The target is a DUF4942 domain-containing protein from Enterobacteriaceae.

Target sequence: MDNVISTFQHLHASKNETFVTGIIDVFRKLSWDYKTNNPCRLGKKIILEGVLSINVSRNRYASVRTNAQNWINDLARAFCLIDKKNVPDSRIAEGSQYRDFINLNSYTLNGVFTCEWFTIKSFWKGSAHVTFTRPDLVDKINEIVASRYPDALPSRV

Starting minibinder sequence: SRVIRILRQFAKEQGEIINDPEILADWFEDLYDRSLLDQGVDENDPEIQRQAREIKEAALKKVRERQ

Predicted starting complex, target first:
């Protein structure tokens, strides 16, 4: 009996902590100042580095790196979960949609990718500027981060 | 030309040598937008938007004139 109860308590705590840690890990990579050991609150815009692979052989063109595609999928999944919506299949999720958008614009890098949760402007340096379009959900994310790090500093944006 | 020299110097300080004017202009847009974010400037402020547009257009014009 005690082993069964302990097992369920452990699974519940681990699952809950994994969800909070997953959200924090996504946003740690996106906007945290690693020098403070505390996360800043998420602002309206973040800058991602190393998003695009740039090929310069015959014609200059861009493609989305797999780790960046996965990060964008994870970011959109966090918003889906917070907004209590169904999480799409990874093959059609926002990171994959962004990859397809870049593939269609790979030689010009023109345009701004848009989904429900954010927009992405892409640069030949390989960086991407992500602007959040749901401030209500950003507020909820910041509340989750604040519950884990109650002394978190405000966003500088 | 002064804008172009400043942009090339900033790129060089970050370890980038950028000779292609179109790539340099794109790098400038990235850099300028980063600067606004780092300063906590409201990008939606009409005066900030006006200033940003004028600076970007002036830089892009000078970059393209050197092609």
């Amino acid at each position: 009996m005690d082993n069964v109860i302990s097992t369920f308590q452990h699974l519940h705590a681990s699952k809950n902590e994994t969800f909070v840690t997953g959200i924090i890990d996504v946003f740690r990579k996106l906007s945290w100042d690693y020098k403070t050991n505390n996360p800043c609150r998420l602002g309206k815009k973040i800058i991602l580095e190393g998003v695009l692979s740039i090929n310069v052989s015959r014609n200059r063109y861009a493609s989305v790196r797999t780790n960046a595609q996965n990060w964008i999928n994870d970011l959109a999944r966090a918003f889906c979960l917070i907004d209590k919506k169904n999480v799409p299949d990874s093959r059609i999720a926002e990171g994959s949609q962004y990859r397809d958008f870049i593939n269609l614009n790979s030689y010009t890098l023109n345009g701004v990718f848009t989904c429900e949760w954010f927009t992405i402007k892409s640069f030949w340096k390989g960086s991407a500027h992500v602007t959040f379009t749901r401030p209500d959900l950003v507020d909820k994310i910041n509340e989750i981060v604040a519950s884990r790090y109650p002394d978190a500093l405000p966003s500088r944006v | 030309s002064r804008v172009i020299r400043i942009l090339r110097q900033f790129a060089k300080e970050q370890g980038e040598i950028i000779n292609d004017p179109e790539i340099l202009a794109d790098w400038f847009e990235d850099l300028y937008d980063r600067s606004l974010l780092d300063q906590g400037v409201d990008e939606n402020d009409p005066e900030i938007q006006r200033q940003a547009r004028e600076i970007k257009e002036a830089a892009l014009k000078k970059v393209r004139e050197r092609q």

All structures and binding outcomes described here are computational estimates, and none has been measured.

Once D26E is introduced, the predicted interaction between binder and target weakens. Asp26, in the binder's second helix, rests against the target's Phe123 and Trp124 and hydrogen-bonds to the Trp124 backbone. With glutamate there, the complex cannot be modelled reliably. Since the charge is unchanged, the extra length is the likely difficulty so close to the target's main chain. The starting design remains the incumbent, the best design so far.

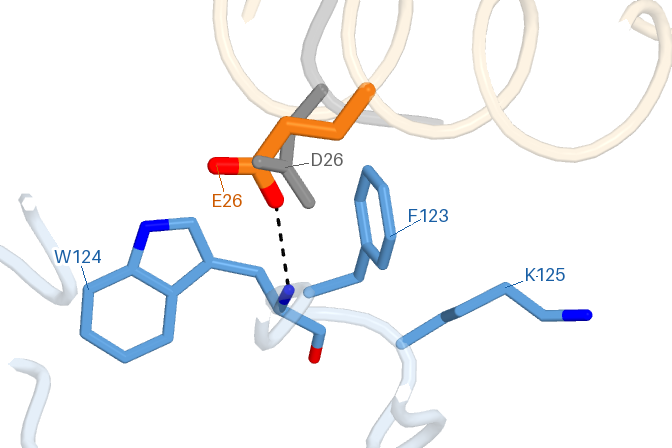
D26E beside target Phe123, Trp124 and Lys125, with the old side chain in gray, the new one in orange and the target's residues in blue. In every panel, a dashed line is a polar contact in that particular model; some don't hold up in repeat predictions, and the text doesn't count them.

The D26S candidate should, by prediction, bind more tightly than the incumbent. Serine gives up the contact with Phe123 but still touches Trp124 and hydrogen-bonds to its backbone. Nearby, binder Glu22 comes to rest on target Arg60, and binder Ile23 on target Val56. A smaller, neutral side chain may let this end of the helix settle more closely. D26S is carried forward.

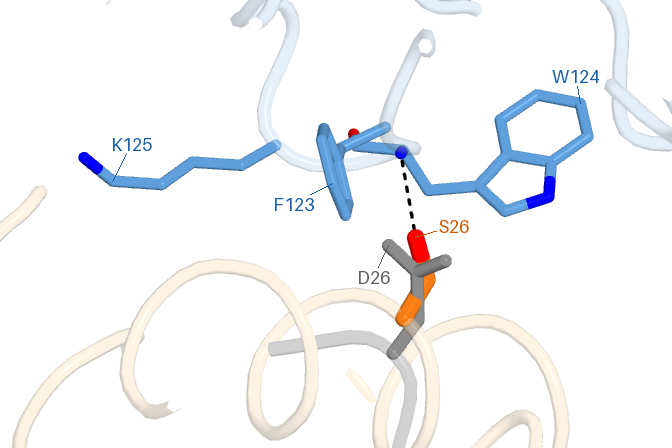
D26S with target Phe123, Trp124 and Lys125.

For S26F, computed affinity falls far below the incumbent's. Phenylalanine has no hydroxyl to offer the backbone of target Trp124, and no dependable binding arrangement emerges. Although aromatic neighbours might seem to invite another ring, the series at this position suggests room for only a small side chain. Ser26 stays.

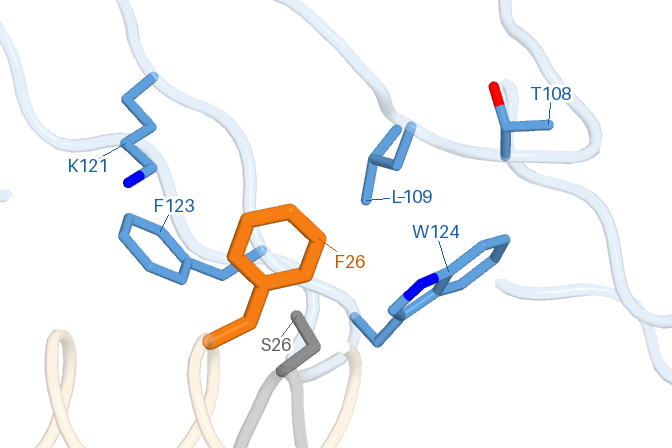
S26F among target Thr108, Leu109, Lys121, Phe123 and Trp124.

Once E29F and D30F are introduced together, the predicted interaction weakens sharply. In the incumbent, both acidic residues lie against target Phe123, with Glu29 forming a salt bridge to target Lys121 and Asp30 hydrogen-bonding to target Ser127 and His129. Phenylalanines can reproduce none of these polar bonds, and the candidate's placement becomes uncertain. Both mutations are discarded, and their separate effects remain unknown.

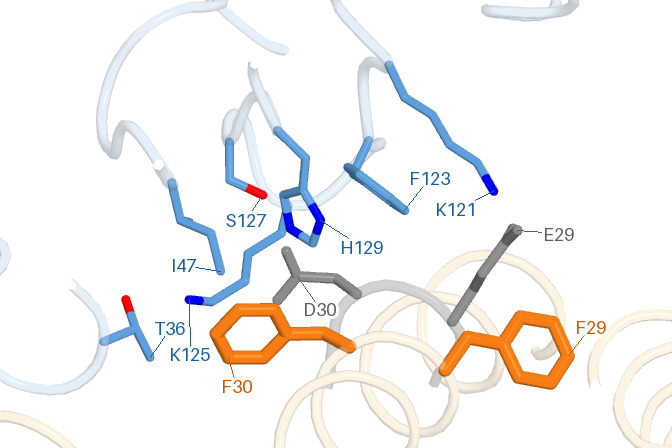
E29F and D30F laid onto the earlier design's pose, near target Lys121, Phe123, Ser127 and His129.

The candidate combining W27M and D33F is expected to bind far less tightly than the incumbent. Binder Trp27 lies against target Lys125, while binder Asp33 at this stage forms a salt bridge with target Lys121. The mutations remove a broad ring from one lysine and a counter-charge from the other, and no reliable complex results. Either loss could be responsible, and neither mutation is kept.

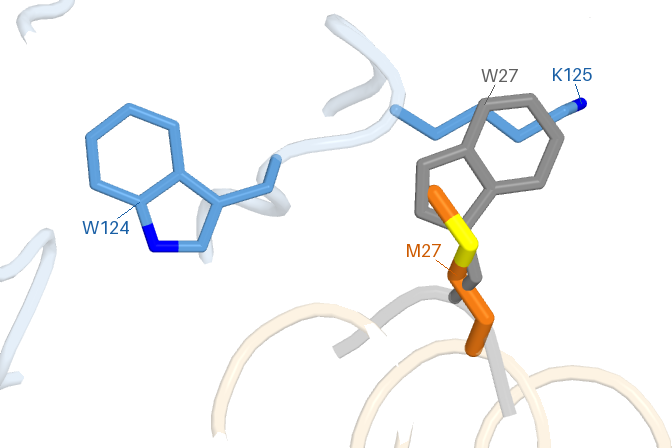
W27M laid onto the earlier design's pose, beside target Trp124 and Lys125.

With D30E and D38E, predicted affinity improves over the incumbent. Glu30 keeps the aspartate's contact with target Phe123 and its hydrogen bonds to Ser127 and His129, and now also lies against Lys125 and His129. At binder position 38, aspartate only grazes target Thr36, and glutamate makes no lasting contact. The longer reach of Glu30 is a plausible explanation, although the pairing prevents firm attribution. Both mutations enter the incumbent.

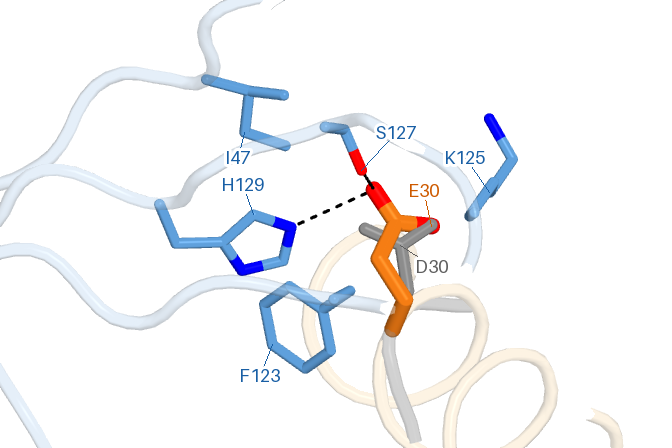
D30E with target Ile47, Phe123, Lys125, Ser127 and His129.

Once E43M and N44H are introduced, the modelled interaction becomes much weaker. Both sit in a binder loop, where Glu43 forms a salt bridge with target Lys45 and Asn44 just brushes target Lys44. The candidate cannot be placed with confidence. Loss of the negative charge next to these lysines is a reasonable suspect, but the histidine may contribute as well. The loop is left as it was.

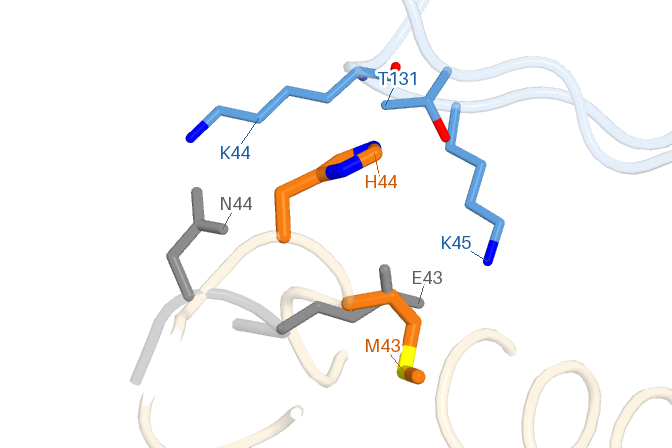
E43M and N44H laid onto the earlier design's pose, near target Lys44, Lys45 and Thr131.

The E29I candidate is predicted to bind far less tightly than the incumbent. Isoleucine could in principle replace the contact between binder Glu29 and target Phe123, but it puts a branched, nonpolar group near the charge of target Lys121. No trustworthy arrangement is found, which suggests that hydrophobic character is a poor substitute for an acid here. The mutation is dropped.

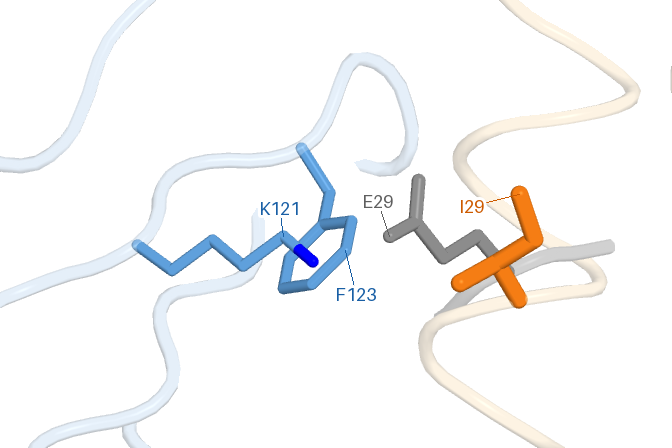
E29I laid onto the earlier design's pose, beside target Lys121 and Phe123.

For W27Y, computed affinity stays about level with the incumbent's. Tyrosine lies against target Lys125 just as tryptophan does. A flat aromatic face is a good partner for the long side chain of lysine, and either ring appears adequate. With no clear gain, the incumbent keeps Trp27.

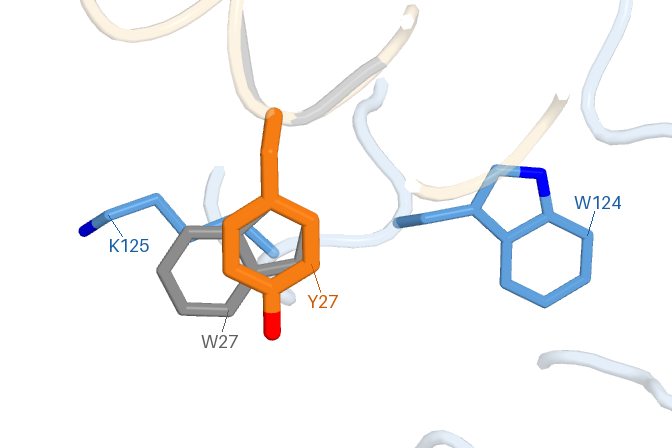
W27Y beside target Trp124 and Lys125.

Once E29K is introduced, the predicted interaction weakens greatly. The mutation reverses the charge of the binder residue that pairs with target Lys121 and touches Phe123, and the binding arrangement is no longer well defined. Repulsion between the lysines is a natural inference, though the earlier isoleucine shows that a positive charge is not needed to upset this site. The incumbent is unchanged.

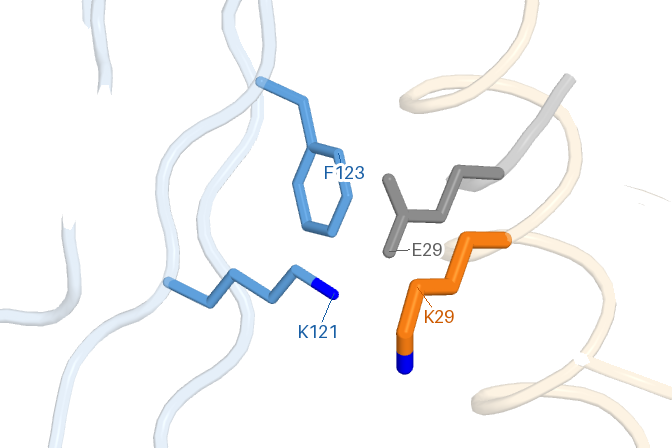
E29K laid onto the earlier design's pose, beside target Lys121 and Phe123.

The candidate carrying R34Q and E38D should bind much less tightly than the incumbent, according to the prediction. Binder Arg34 rests on target Ile47 and forms a salt bridge with target Glu49, despite lying near the like charge of Lys125. Glutamine keeps only the Ile47 contact, and neither acid at position 38 engages the target consistently. Elsewhere, binder Glu30 loses its contact with Lys125, while binder Glu29 gains one against Lys121. The bridge to Glu49 may be worth more than relief from repulsion, but the mutations are not separated, and both are set aside.

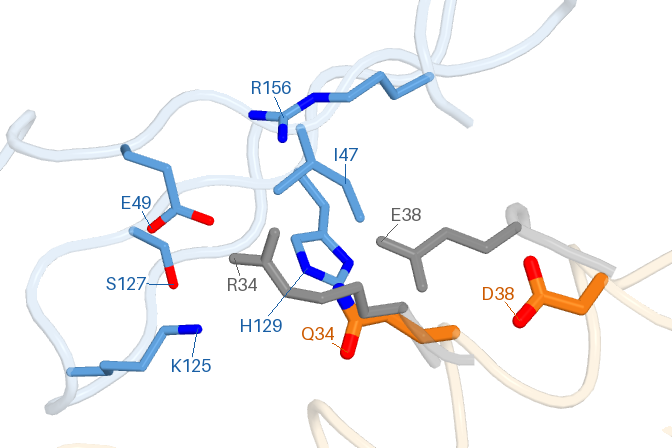
R34Q and E38D with target residues including Ile47, Glu49, Lys125 and Arg156.

With L37E and E43M, expected affinity drops far below the incumbent's. Binder Leu37 lies against target Lys45 and Ile47, and binder Glu43 pairs with the charge of Lys45. The candidate brings a carboxylate to the nonpolar Ile47 while removing the one in the loop, and it yields no reliable complex. Moving the acid evidently does not rescue E43M, although the effect of L37E alone is unknown. Neither is retained.

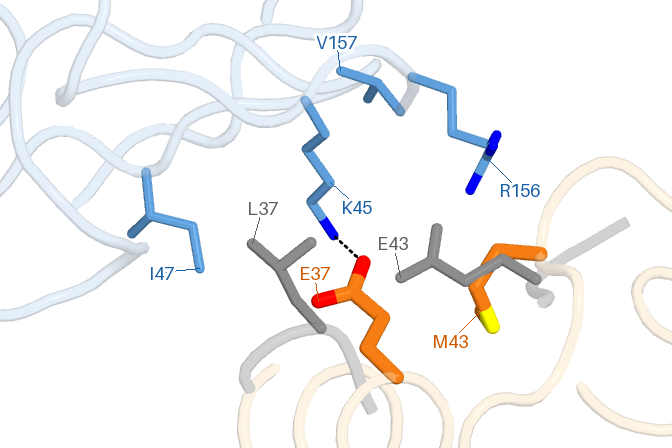
L37E and E43M with target Lys45, Ile47, Arg156 and Val157.

Once E43T is introduced on its own, the computed interaction again weakens severely. Threonine is polar but short and uncharged, so it cannot replace the salt bridge to target Lys45, and the binder's position becomes uncertain. This single mutation shows that changing Glu43 is enough to cause a large predicted loss, and supports the inference that the loop needs its acid. Glu43 stays.

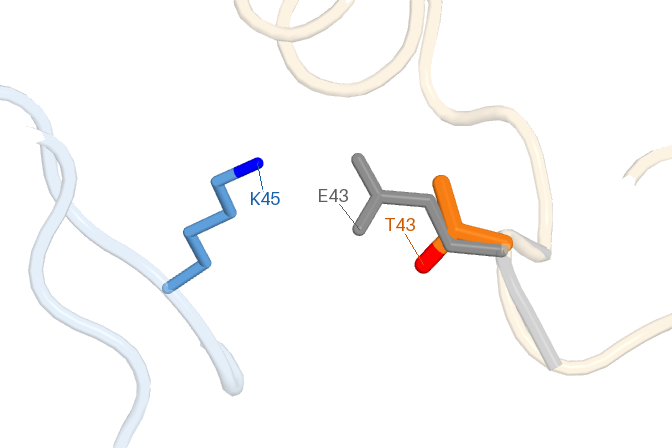
E43T laid onto the earlier design's pose, beside target Lys45.

The E29D candidate is predicted to bind far more tightly than the incumbent. The contacts do not explain this gain, since aspartate loses the salt bridge to target Lys121 and only skims Phe123. That bridge is therefore dispensable. One reading consistent with the phenylalanine, isoleucine and lysine candidates is that the site favors a negative charge in the vicinity, carried on a compact side chain. E29D joins the incumbent.

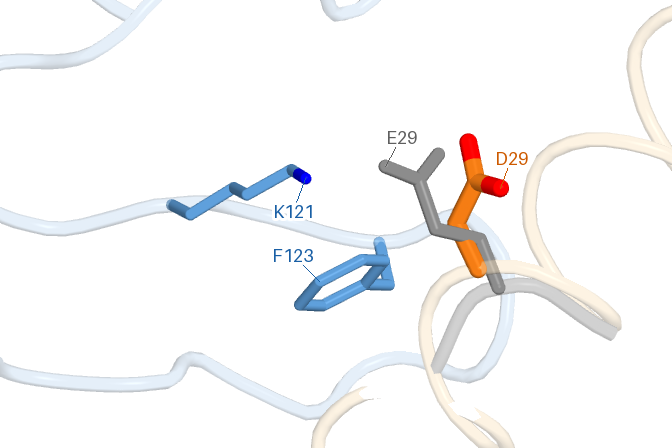
E29D beside target Lys121 and Phe123.

For I23E, predicted affinity is greatly diminished relative to the incumbent. Binder Ile23, near the start of the second helix, nestles against target Arg60 and Trp124. Glutamate might seem a good partner for the arginine, yet the complex cannot be modelled with confidence. The position probably needs a nonpolar surface against the tryptophan, where a charge would be costly to bury. Ile23 is kept.

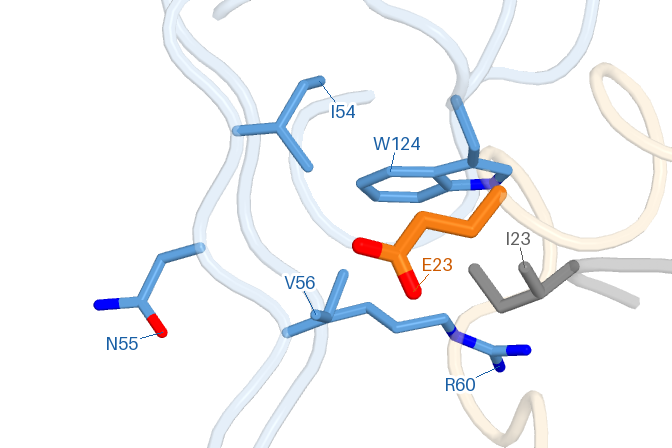
I23E laid onto the earlier design's pose, near target Val56, Arg60 and Trp124.

Once E30N and R34N are introduced, the predicted interaction weakens drastically. In the incumbent, Glu30 now forms a salt bridge with target Lys125 in addition to its contacts with Phe123, Ser127 and His129, while Arg34 touches target Ile47 and pairs with Glu49. Asparagines can hydrogen-bond but lack both the reach and the charge of these residues, which may be why no clear binding arrangement survives. The loss cannot be apportioned, and both mutations are discarded.

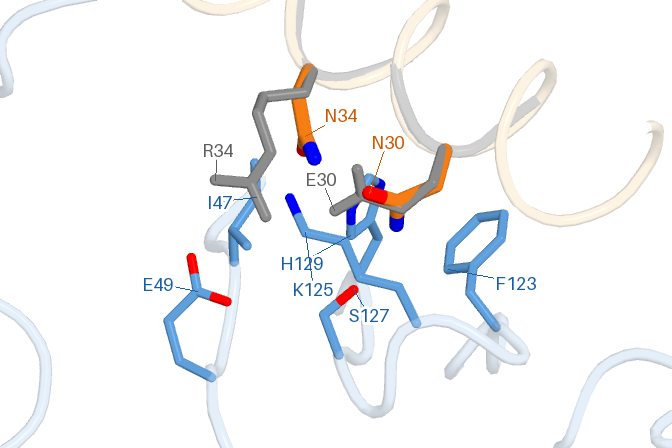
E30N and R34N laid onto the earlier design's pose, near target Ile47, Glu49, Phe123, Lys125, Ser127 and His129.

The E38Q candidate is expected to bind about as well as the incumbent. Binder Glu38 makes only glancing contact with target Val157, whereas glutamine rests against target Thr36. Neither the new contact nor the lost charge has much apparent effect, as would suit a position at the edge of the interface. Glu38 remains.

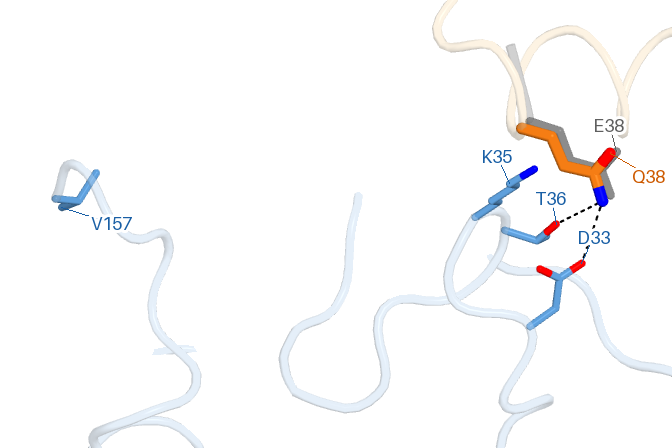
E38Q with target Asp33, Lys35, Thr36 and Val157.

The best design overall carries D26S, E29D, D30E and D38E. Its interface is modelled with confidence, and its predicted binding is far better than that of the starting design.

Final minibinder sequence: SRVIRILRQFAKEQGEIINDPEILASWFDELYDRSLLEQGVDENDPEIQRQAREIKEAALKKVRERQ

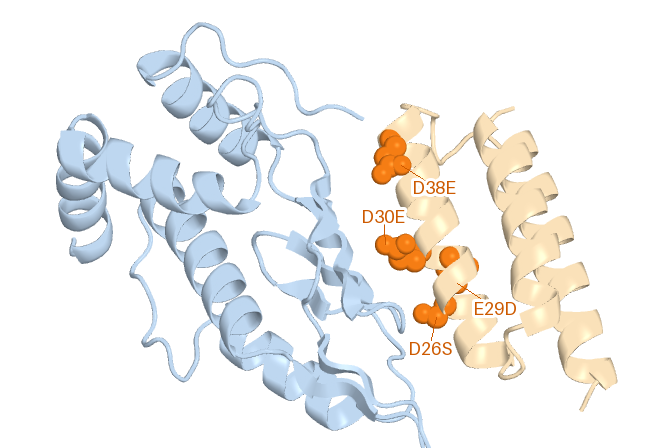
The final complex, with the target in pale blue, the binder in pale orange and the side chains that differ from the start as orange spheres.

Against this target, the predictions favor a helix that combines well-placed acids with selected nonpolar contacts. At the binder's helix start, Asp20 and Glu22 pair with target Arg60, and position 23 suits a nonpolar residue against Arg60 and Trp124. Position 26 does best with a small hydrogen-bonding side chain directed at the Trp124 backbone, and position 27 accepts tryptophan or tyrosine against target Lys125. Aspartate is preferred at position 29 despite making little contact.

Further along, the favored design uses Glu30 to engage target Phe123, Lys125, Ser127 and His129, Asp33 to pair with Lys121, and Arg34 to reach Ile47 and Glu49, while Leu37 covers Lys45 and Ile47. The evidence for these binder residues comes from their contacts and from paired mutations, so their individual importance is less certain. Position 38 tolerates glutamate or glutamine. The loop favors an acid at position 43, which pairs with target Lys45 in earlier models and with Lys44 in the final one.

The predictions argue against larger side chains at binder position 26, nonpolar or positive ones at 29, an acid at 23, and loss of the charge at 43. Every candidate that introduces phenylalanine near target Phe123 fares much worse, so the aromatic residues of this surface should not be taken as a reason to add hydrophobic bulk.